User: The target is epoxyqueuosine reductase, or possibly one domain of it: MLRTMTAEQIKGRVRELGADLCQIASVARFADAPAGFHPTDIIKDCQSVIVVAVQFPVSTLSSSSPAAYTFVRNKLADKIDSITVQVAAELEKLGGCAVPVPSADPYDYWDDDRRHGQGILSLKHAAVRAGLGKIGKNTLLVNAQFGNMLWLGAIIADQDLEPDTLADYQTCRPNCRICLEACPAKALDGVTIEQYKCRSTSAKYTAGGGGVYACNLCRKVCPLRSGIKDYS
The starting binder is a nanobody: QVQLQESGGGSVQAGGSLRLSCVASGSTFHFLLMDWYRQAPGKQRELVAGIFYGGSTKYGDFVKGRFTISRDNAKNTVYLQMDSLKPEDTAVYYCAAGRPSRSFFSGRYWGHGTQVTVSS

The two are predicted to dock like this:
Amino acid sequence: MLRTMTAEQIKGRVRELGADLCQIASVARFADAPAGFHPTDIIKDCQSVIVVAVQFPVSTLSSSSPAAYTFVRNKLADKIDSITVQVAAELEKLGGCAVPVPSADPYDYWDDDRRHGQGILSLKHAAVRAGLGKIGKNTLLVNAQFGNMLWLGAIIADQDLEPDTLADYQTCRPNCRICLEACPAKALDGVTIEQYKCRSTSAKYTAGGGGVYACNLCRKVCPLRSGIKDYS
Amino acid sequence: QVQLQESGGGSVQAGGSLRLSCVASGSTFHFLLMDWYRQAPGKQRELVAGIFYGGSTKYGDFVKGRFTISRDNAKNTVYLQMDSLKPEDTAVYYCAAGRPSRSFFSGRYWGHGTQVTVSS
Repeated sequence: MLRTMTAEQIKGRVRELGADLCQIASVARFADAPAGFHPTDIIKDCQSVIVVAVQFPVSTLSSSSPAAYTFVRNKLADKIDSITVQVAAELEKLGGCAVPVPSADPYDYWDDDRRHGQGILSLKHAAVRAGLGKIGKNTLLVNAQFGNMLWLGAIIADQDLEPDTLADYQTCRPNCRICLEACPAKALDGVTIEQYKCRSTSAKYTAGGGGVYACNLCRKVCPLRSGIKDYS
Repeated sequence: QVQLQESGGGSVQAGGSLRLSCVASGSTFHFLLMDWYRQAPGKQRELVAGIFYGGSTKYGDFVKGRFTISRDNAKNTVYLQMDSLKPEDTAVYYCAAGRPSRSFFSGRYWGHGTQVTVSS
């Protein structure tokens, strides 16, 4: 019996495991990725990148509690990692090579080592190449249906899977500066984010001594927060 | 590789003061969280104080205003000013540094420790 999964079977499985979206990029779409950040730096024979997304519960941004925001963020990262590890394991049982990409930030380990010659795949740029959306001025992925309220993961795979169509809709208007002007750390320039500036204001202790990510303002104030339906 | 080097430990009489320093070195030393922990013989390691890059601080309950944590981000250095020292403050004091992650308290780098001894 042939032990391969189609793109649609993989998407079905990812959704069964609890993802809201799954789309596929061919490796060819990564031709302009910087050296060290290409999927073939992780799997030499990479043919596809499977991108997985889960929705951030919208009401989380209405909470005055940074603990609630931090909790949701951490649980979405754990959920994505559980999904991508499980699907990668299933693809390997069928004879494929598949490597899940961490959903959240083990920054220092990989920055310090330069990953011993392996690149870290940018999840938001992989999502663009899979057709999930476009990068907004606050450097978040903007999806037509879910806005900037997605948490992302990926699986790098050696299977040649049918890729999805690239997004062609409008996102940030040229004159929009809402997130740039709202950022208390002035960490955004409309193209990039200075992470150390962002962290100087966003990471702190609560009164009860718990560590939190206390800022989500650039996500919260964005007119595209919940999709592009009402932006036109 | 990240390395943490403590200094400033030693022996002091009760009521005295010490200032500990910890310098982080390596390829990336803009740590979001830097902490001091201590461990007395036969006891579990306990948080003394923590400080985020932006200056937000936390202290262990036993500190009761006697210690002050600070950091110099340009020098990638954290300090612990310890005043009104008591014999029960005798311990090895460890510097720790964390990176941005889902858990601020996992994936830490640790120093080797510096001995603080407070005699009555």
Where do they meet?

Expert: Numbering runs sequentially along each chain, without an antibody scheme. The structures, and the effect of every change, are inferred from computer predictions rather than measured.

The site combines target helices, around Asn74 to Asp78 and Gln195 to Ser200, with strands carrying Ala203 to Tyr205 and Gly209 to Tyr213. The binder's CDR1 loop lies near target Tyr196 and Arg199, while CDR2 covers target Lys204 and Tyr205. CDR3 reaches target Tyr213 and the helix bearing Asn74.

User: Can a candidate with Gly50His + Arg102Lys out-bind the starting design?

Expert: No, it is predicted to fall far short, with no reliable placement on the target. In the starting binder, CDR2's Gly50 grazes target Tyr205, and CDR3's Arg102 forms salt bridges with target Asp78 and Asp81. Histidine adds bulk, while lysine keeps the charge but offers fewer hydrogen-bond donors. Either could be responsible.

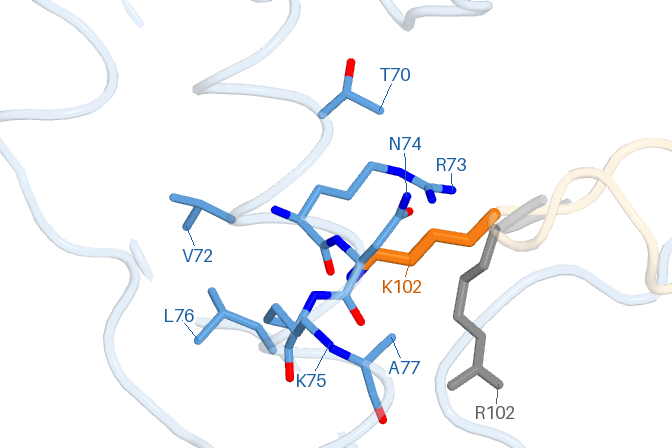
Arg102Lys is overlaid on the earlier pose near target Asn74 and Ala77, with the old side chain gray, the new one orange and target residues blue. Throughout, dashed lines are the polar contacts of just the one model drawn; a bond that most other predictions lack is treated as absent in the text.

User: How would Ser101Gly change the binder's engagement with the target?

Expert: It strengthens predicted engagement and becomes the best design so far. Ser101 in CDR3 makes a backbone hydrogen bond to target Tyr213, whereas glycine bonds backbone to backbone with target Gly211. The pose shifts: binder Pro100 gains target Asn74 and Val212, and binder Tyr53 trades target Ser200 for Arg199, though some other packing is lost. Glycine's small size and flexibility probably let the loop settle against the strand.

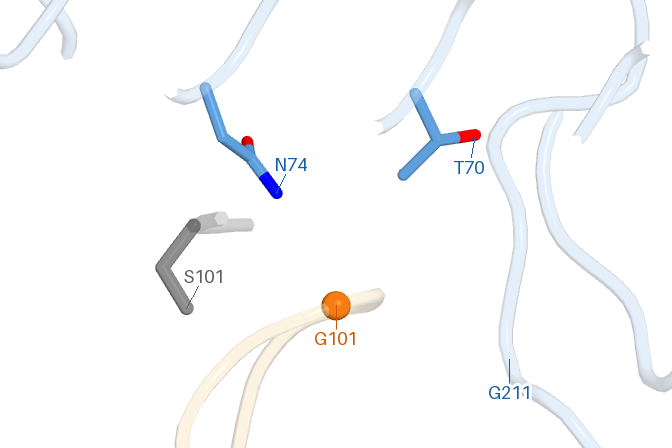
Ser101Gly is shown near target Thr70, Asn74 and Gly211, with the old binder laid onto the new pose.

User: Were the binder to carry Phe29Ala + His30Lys + Gly50Met + Lys58Asn, how would it fare?

Expert: Likely far worse than the best design so far, with no dependable pose. Beforehand, CDR1's Phe29 packs against target Ala104, while binder His30 and Gly50 make only glancing contact. CDR2's Lys58 lies along target Tyr205 and hydrogen-bonds to the target's Gly209 backbone. Asparagine may be too short for that, but the changes cannot be separated.

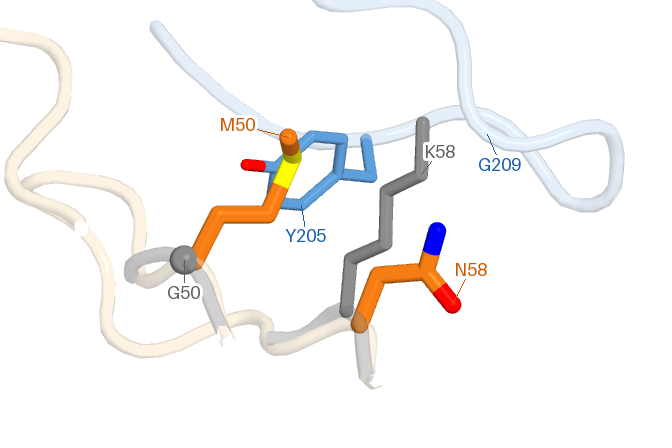
Lys58Asn + Gly50Met is overlaid on the earlier pose beside target Tyr205 and Gly209.

User: Characterise the binding outcome of Thr28Leu + Gly50Asp + Pro100Arg + Gly101Phe.

Expert: Predicted binding is severely impaired, and the placement becomes uncertain. Binder Thr28 and Gly50 only brush the target, but Pro100 rests on target Val212 and Tyr213, and Gly101 bonds to target Gly211. Large side chains could disrupt this close CDR3 fit, although the other changes may contribute.

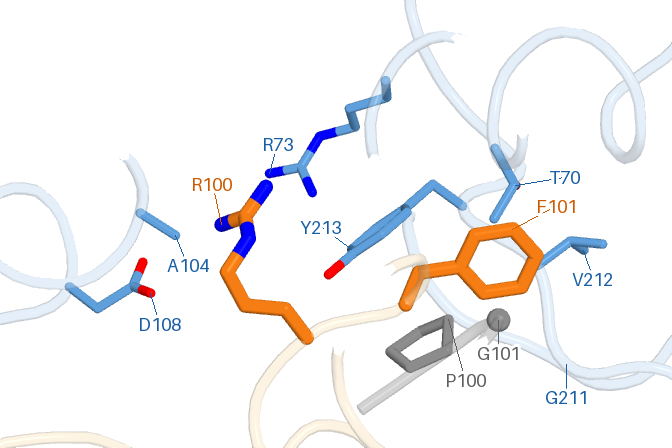
Pro100Arg + Gly101Phe is overlaid on the earlier pose near target Gly211, Val212 and Tyr213.

User: Can Gly54Ser out-bind the best design so far?

Expert: No, the prediction is far worse and gives no convincing pose. Gly54 in CDR2 only skims target Arg199 and Ser200, which hardly explains such a loss. The loop may need a backbone shape that glycine adopts more easily.

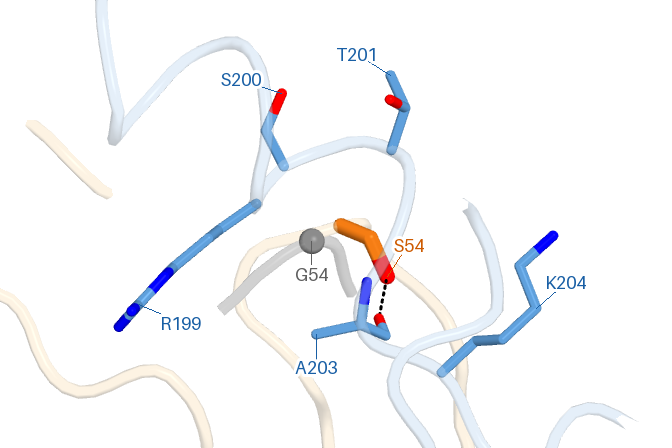
Gly54Ser is shown near target Arg199, Ser200 and Ala203.

User: What would Ser56Glu do to engagement?

Expert: It sharply weakens predicted engagement, leaving the binder without a settled position. Ser56 in CDR2 packs against target Lys204 and hydrogen-bonds to the target's Tyr205 backbone. Glutamate could in principle pair with the lysine, but its extra length may disturb that bond here.

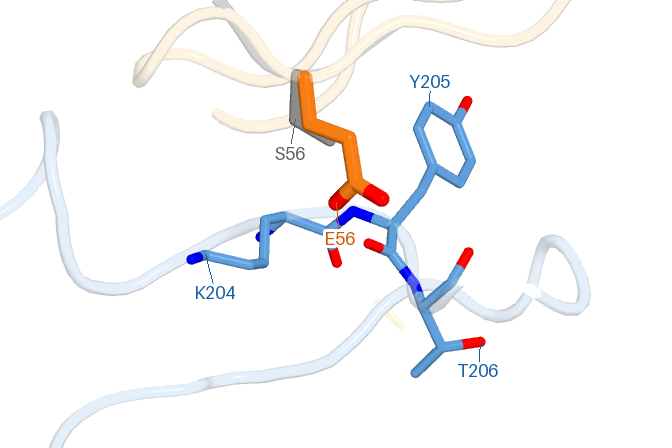
Ser56Glu is overlaid on the earlier pose beside target Lys204 and Tyr205.

User: Were the binder to carry Phe29Ile, how would it compare?

Expert: Likely far worse, with no trustworthy pose. Binder Phe29 sits against target Ala104. Isoleucine is also hydrophobic, so the flat ring's shape may matter, either for that contact or for supporting CDR1.

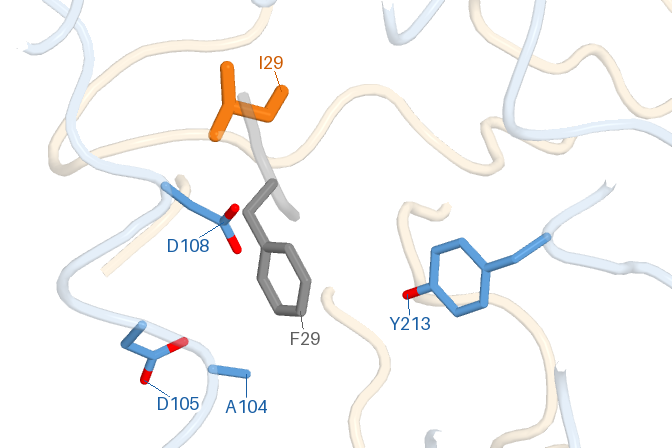
Phe29Ile is overlaid on the earlier pose near target Ala104, Asp105 and Tyr213.

User: Characterise the outcome of Phe29Tyr + Asp35Asn + Ile51Leu + Tyr53Met.

Expert: Modelled binding is badly impaired, and no clear arrangement emerges. Binder Phe29 gains a hydroxyl near target Ala104, and Tyr53 loses the ring that packs against target Tyr196 and Arg199. Binder Asp35 and Ile51 only graze target Tyr205 beforehand. Mostly conservative changes prove costly together, with no identifiable culprit.

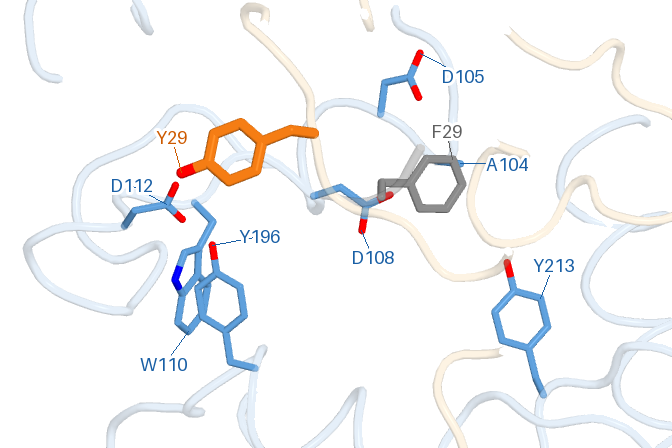
Phe29Tyr is overlaid on the earlier pose near target Ala104, Asp108 and Tyr196.

User: Can Tyr53Thr beat the best design so far?

Expert: No, it is expected to fall far short, and its pose is unresolved. Threonine keeps a hydroxyl but is probably too small to replace this CDR2 ring against target Tyr196 and Arg199.

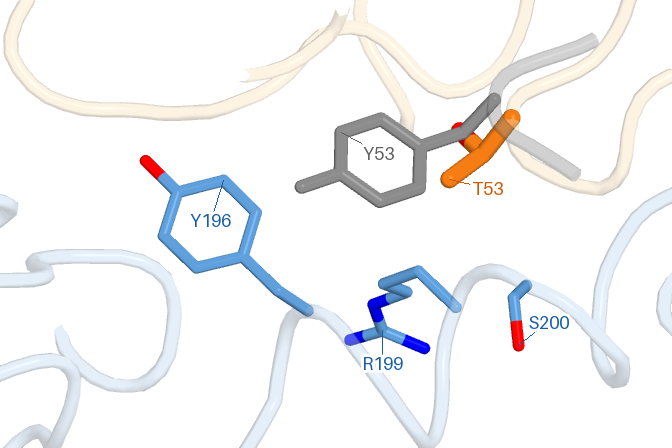
Tyr53Thr is overlaid on the earlier pose beside target Tyr196, Arg199 and Ser200.

User: How would Thr28Arg + His30Gly change engagement?

Expert: The pair strengthens predicted engagement and joins Gly101 in the best design so far. In CDR1, Thr28 brushes target Trp110, and its arginine replacement lightly touches target Phe37, Asp111 and Tyr196. His30 just reaches target Asp105, whereas Gly30 makes a backbone hydrogen bond to target Arg199.

The pose shifts, with binder Phe29 gaining target Gln195 and binder Tyr53 leaving target Tyr196. Glycine may let the loop approach the helix, but neither change is tested alone.

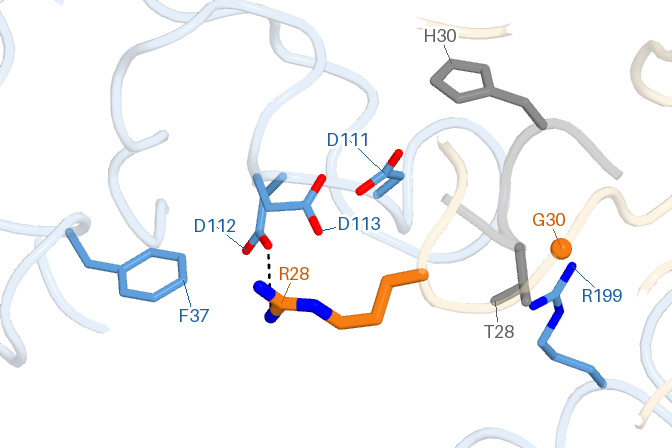
Thr28Arg + His30Gly is shown near target Phe37, Asp111 and Arg199, with the old binder laid onto the new pose.

User: Were this updated binder to carry Ser56Glu, how would it fare?

Expert: Likely far worse, again without a reliable pose. Binder Ser56 still contacts target Lys204 and the Tyr205 backbone, and the remodelled CDR1 apparently does not help accommodate glutamate there.

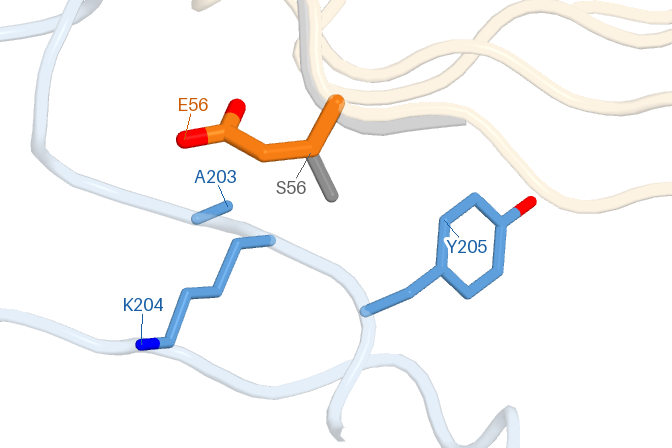
Ser56Glu is overlaid on the earlier pose near target Ala203, Lys204 and Tyr205.

User: Characterise the outcome of Phe29Trp + Gly30Tyr + Leu32Gln + Tyr53Phe.

Expert: Predicted binding is heavily impaired, with no credible placement. All these binder positions contact target Arg199 beforehand, with Phe29 also against target Gln195 and Tyr196, and Leu32 against target Trp110. Bigger rings, a polar replacement for leucine and a lost hydroxyl could each upset this cluster.

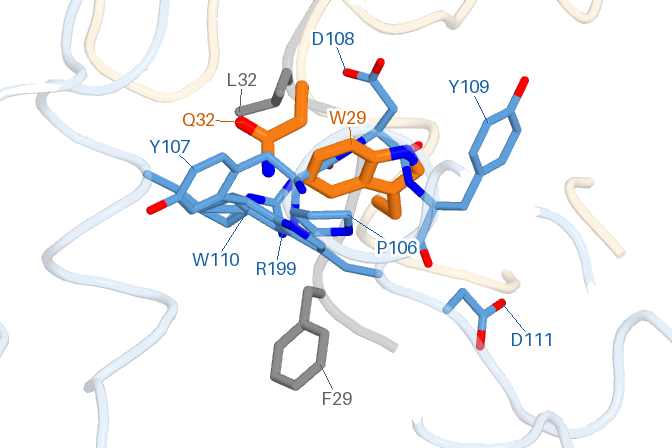
Phe29Trp + Leu32Gln is overlaid on the earlier pose near target Tyr107, Trp110 and Arg199.

User: Can Phe52Met out-bind the best design so far?

Expert: No, it roughly ties in the prediction and is not kept. Methionine in CDR2 covers the same target residues as phenylalanine: Ala203, Lys204, Tyr205 and Gly211. Small gains elsewhere, including binder Leu32 against target Ala203, bring no clear advantage. Hydrophobic coverage seems to matter more here than aromaticity.

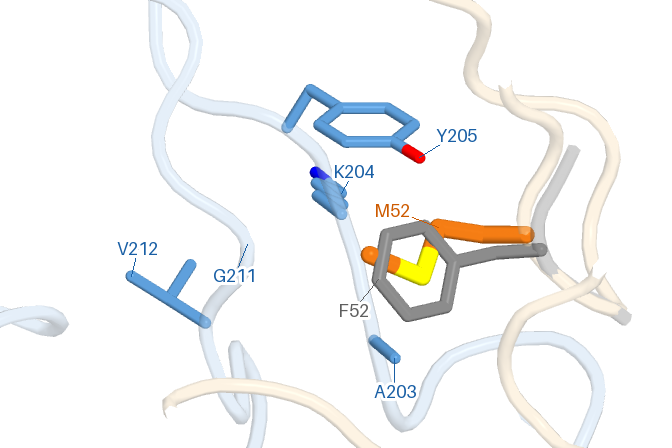
Phe52Met is shown beside target Ala203, Lys204, Tyr205 and Gly211.

User: How would Gly50Phe affect engagement?

Expert: It greatly weakens modelled engagement, and no firm pose remains. Binder Gly50 lies just within reach of target Tyr205, and a ring may crowd it or neighbouring binder residues. Limited room would also fit the candidates with histidine, methionine or aspartate here, though those carry other changes.

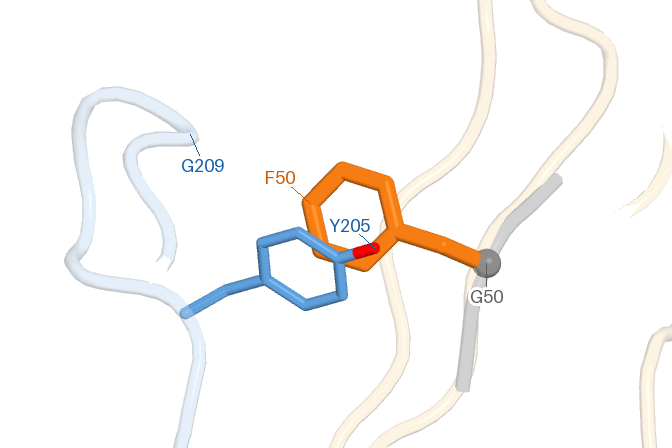
Gly50Phe is overlaid on the earlier pose near target Tyr205 and Gly209.

User: Were the binder to carry Phe52Met + Ser56Glu + Arg99Glu + Ser103Asp, how would it fare?

Expert: Likely better, and all these changes carry forward into the best design so far. In CDR3, Arg99 only grazes target Ala104 and Tyr213, whereas Glu99 forms a salt bridge with target Arg199. Binder Ser103 has no lasting contact, but Asp103 hydrogen-bonds to the target's Gly211 backbone.

In CDR2, Met52 keeps target Ala203 to Tyr205 but lets go of Gly211. Glu56 retains serine's contacts and adds packing against target Tyr205. Binder Ile51 gains a backbone hydrogen bond to that tyrosine, while binder Leu33 loses contact with it.

Alone, Phe52Met is neutral and Ser56Glu is strongly unfavorable in the predictions, so context matters. The new CDR3 bonds plausibly help, but neither is isolated.

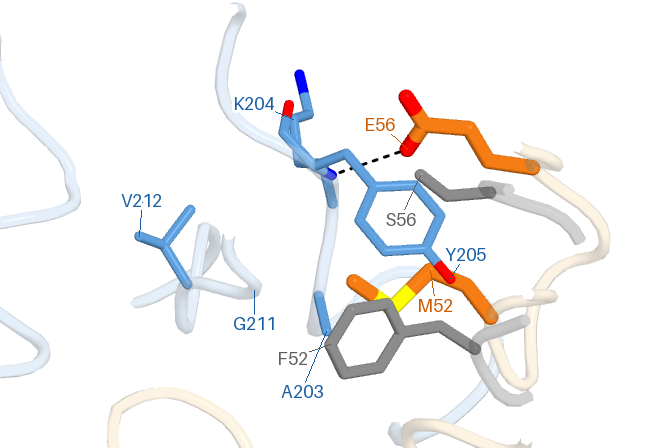
Phe52Met + Ser56Glu is shown beside target Ala203, Lys204 and Tyr205.

User: Characterise the outcome of Ser27Arg + Phe31Met + Asp35Leu + Asp103Tyr.

Expert: Expected binding is severely impaired, and the pose is indeterminate. Binder Ser27, Phe31 and Asp35 have only marginal contacts, with target Tyr107 and Trp110, Arg199, and Tyr205 respectively. Replacing binder Asp103 may forfeit its bond to target Gly211, although the other changes could distort the binder itself.

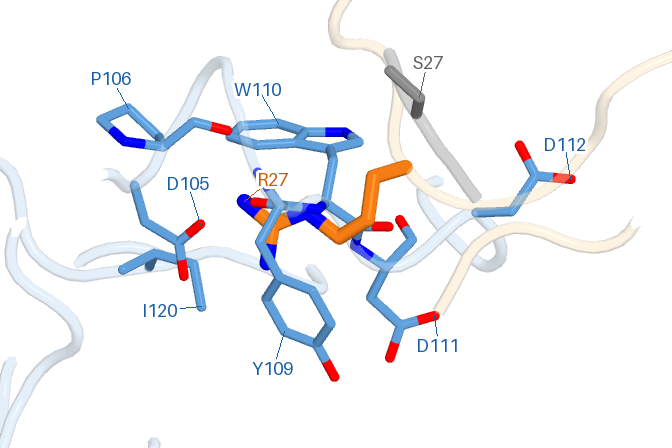
Ser27Arg is overlaid on the earlier pose near target Tyr109, Trp110 and Asp111.

User: Can Gly101Ser out-bind the best design so far?

Expert: No, it is predicted to fall far short. Restoring serine exchanges the backbone bond to target Gly211 for a faint touch on target Asn74. Binder Pro100 and Arg102 lose their hydrogen bonds to Asn74, and binder Arg28 leaves target Trp110. This supports the inference that even a small side chain hinders the loop's fit.

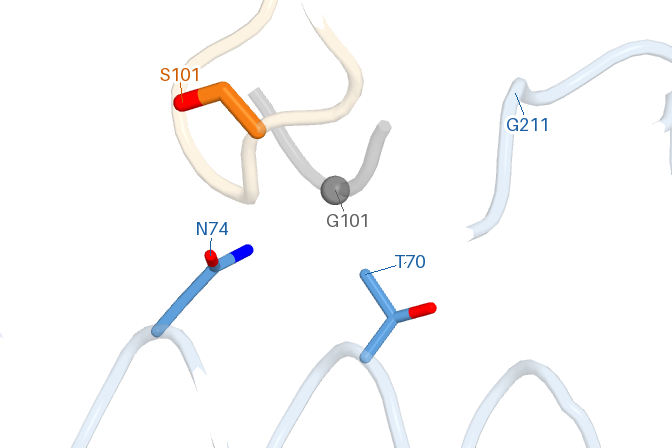
Gly101Ser is shown near target Thr70, Asn74 and Gly211.

User: Which design comes out best overall?

Expert: The one carrying Thr28Arg + His30Gly + Phe52Met + Ser56Glu + Arg99Glu + Ser101Gly + Ser103Asp. It is predicted to bind far better than the start, with moderate confidence in the interface.

Its sequence is: QVQLQESGGGSVQAGGSLRLSCVASGSRFGFLLMDWYRQAPGKQRELVAGIMYGGETKYGDFVKGRFTISRDNAKNTVYLQMDSLKPEDTAVYYCAAGEPGRDFFSGRYWGHGTQVTVSS

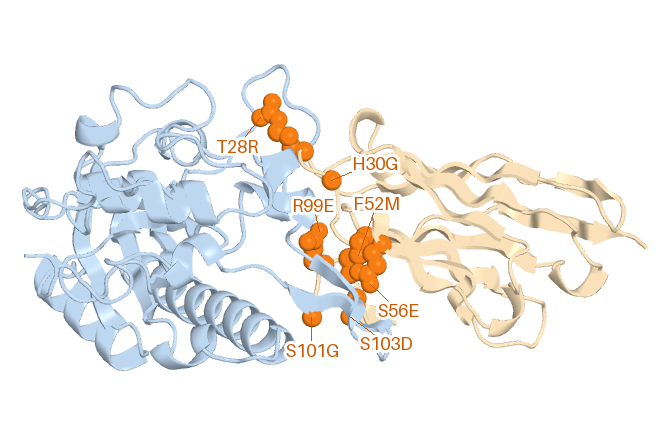
The final complex shows the target in pale blue, the binder in pale orange and the changed side chains as orange spheres.

User: What does this target want from a binder?

Expert: The predictions favor close backbone contact supported by packing. Around target Arg199, they favor binder Phe29, Leu32 and Tyr53 for packing, Gly30 for a backbone bond and acidic Glu99 for a salt bridge, with Arg28 reaching target Trp110.

Along target Ala203 to Tyr205, binder position 52 suits a sizeable hydrophobic side chain, either phenylalanine or methionine. Position 56 supplies a hydrogen bond to the target backbone, and the long Lys58 reaches target Gly209.

In CDR3, the favored arrangement has compact Pro100 and Gly101 against target Gly211 to Tyr213, Asp103 bonding to the target backbone, and positively charged Arg102 pairing with target Asp78. Support is clearest for Gly101, since the other retained changes arrive in groups.

The predictions argue against adding side chains at binder positions 50, 54 and 101, replacing the rings at 29 and 53 with smaller branched residues, or introducing Glu56 without its accompanying changes.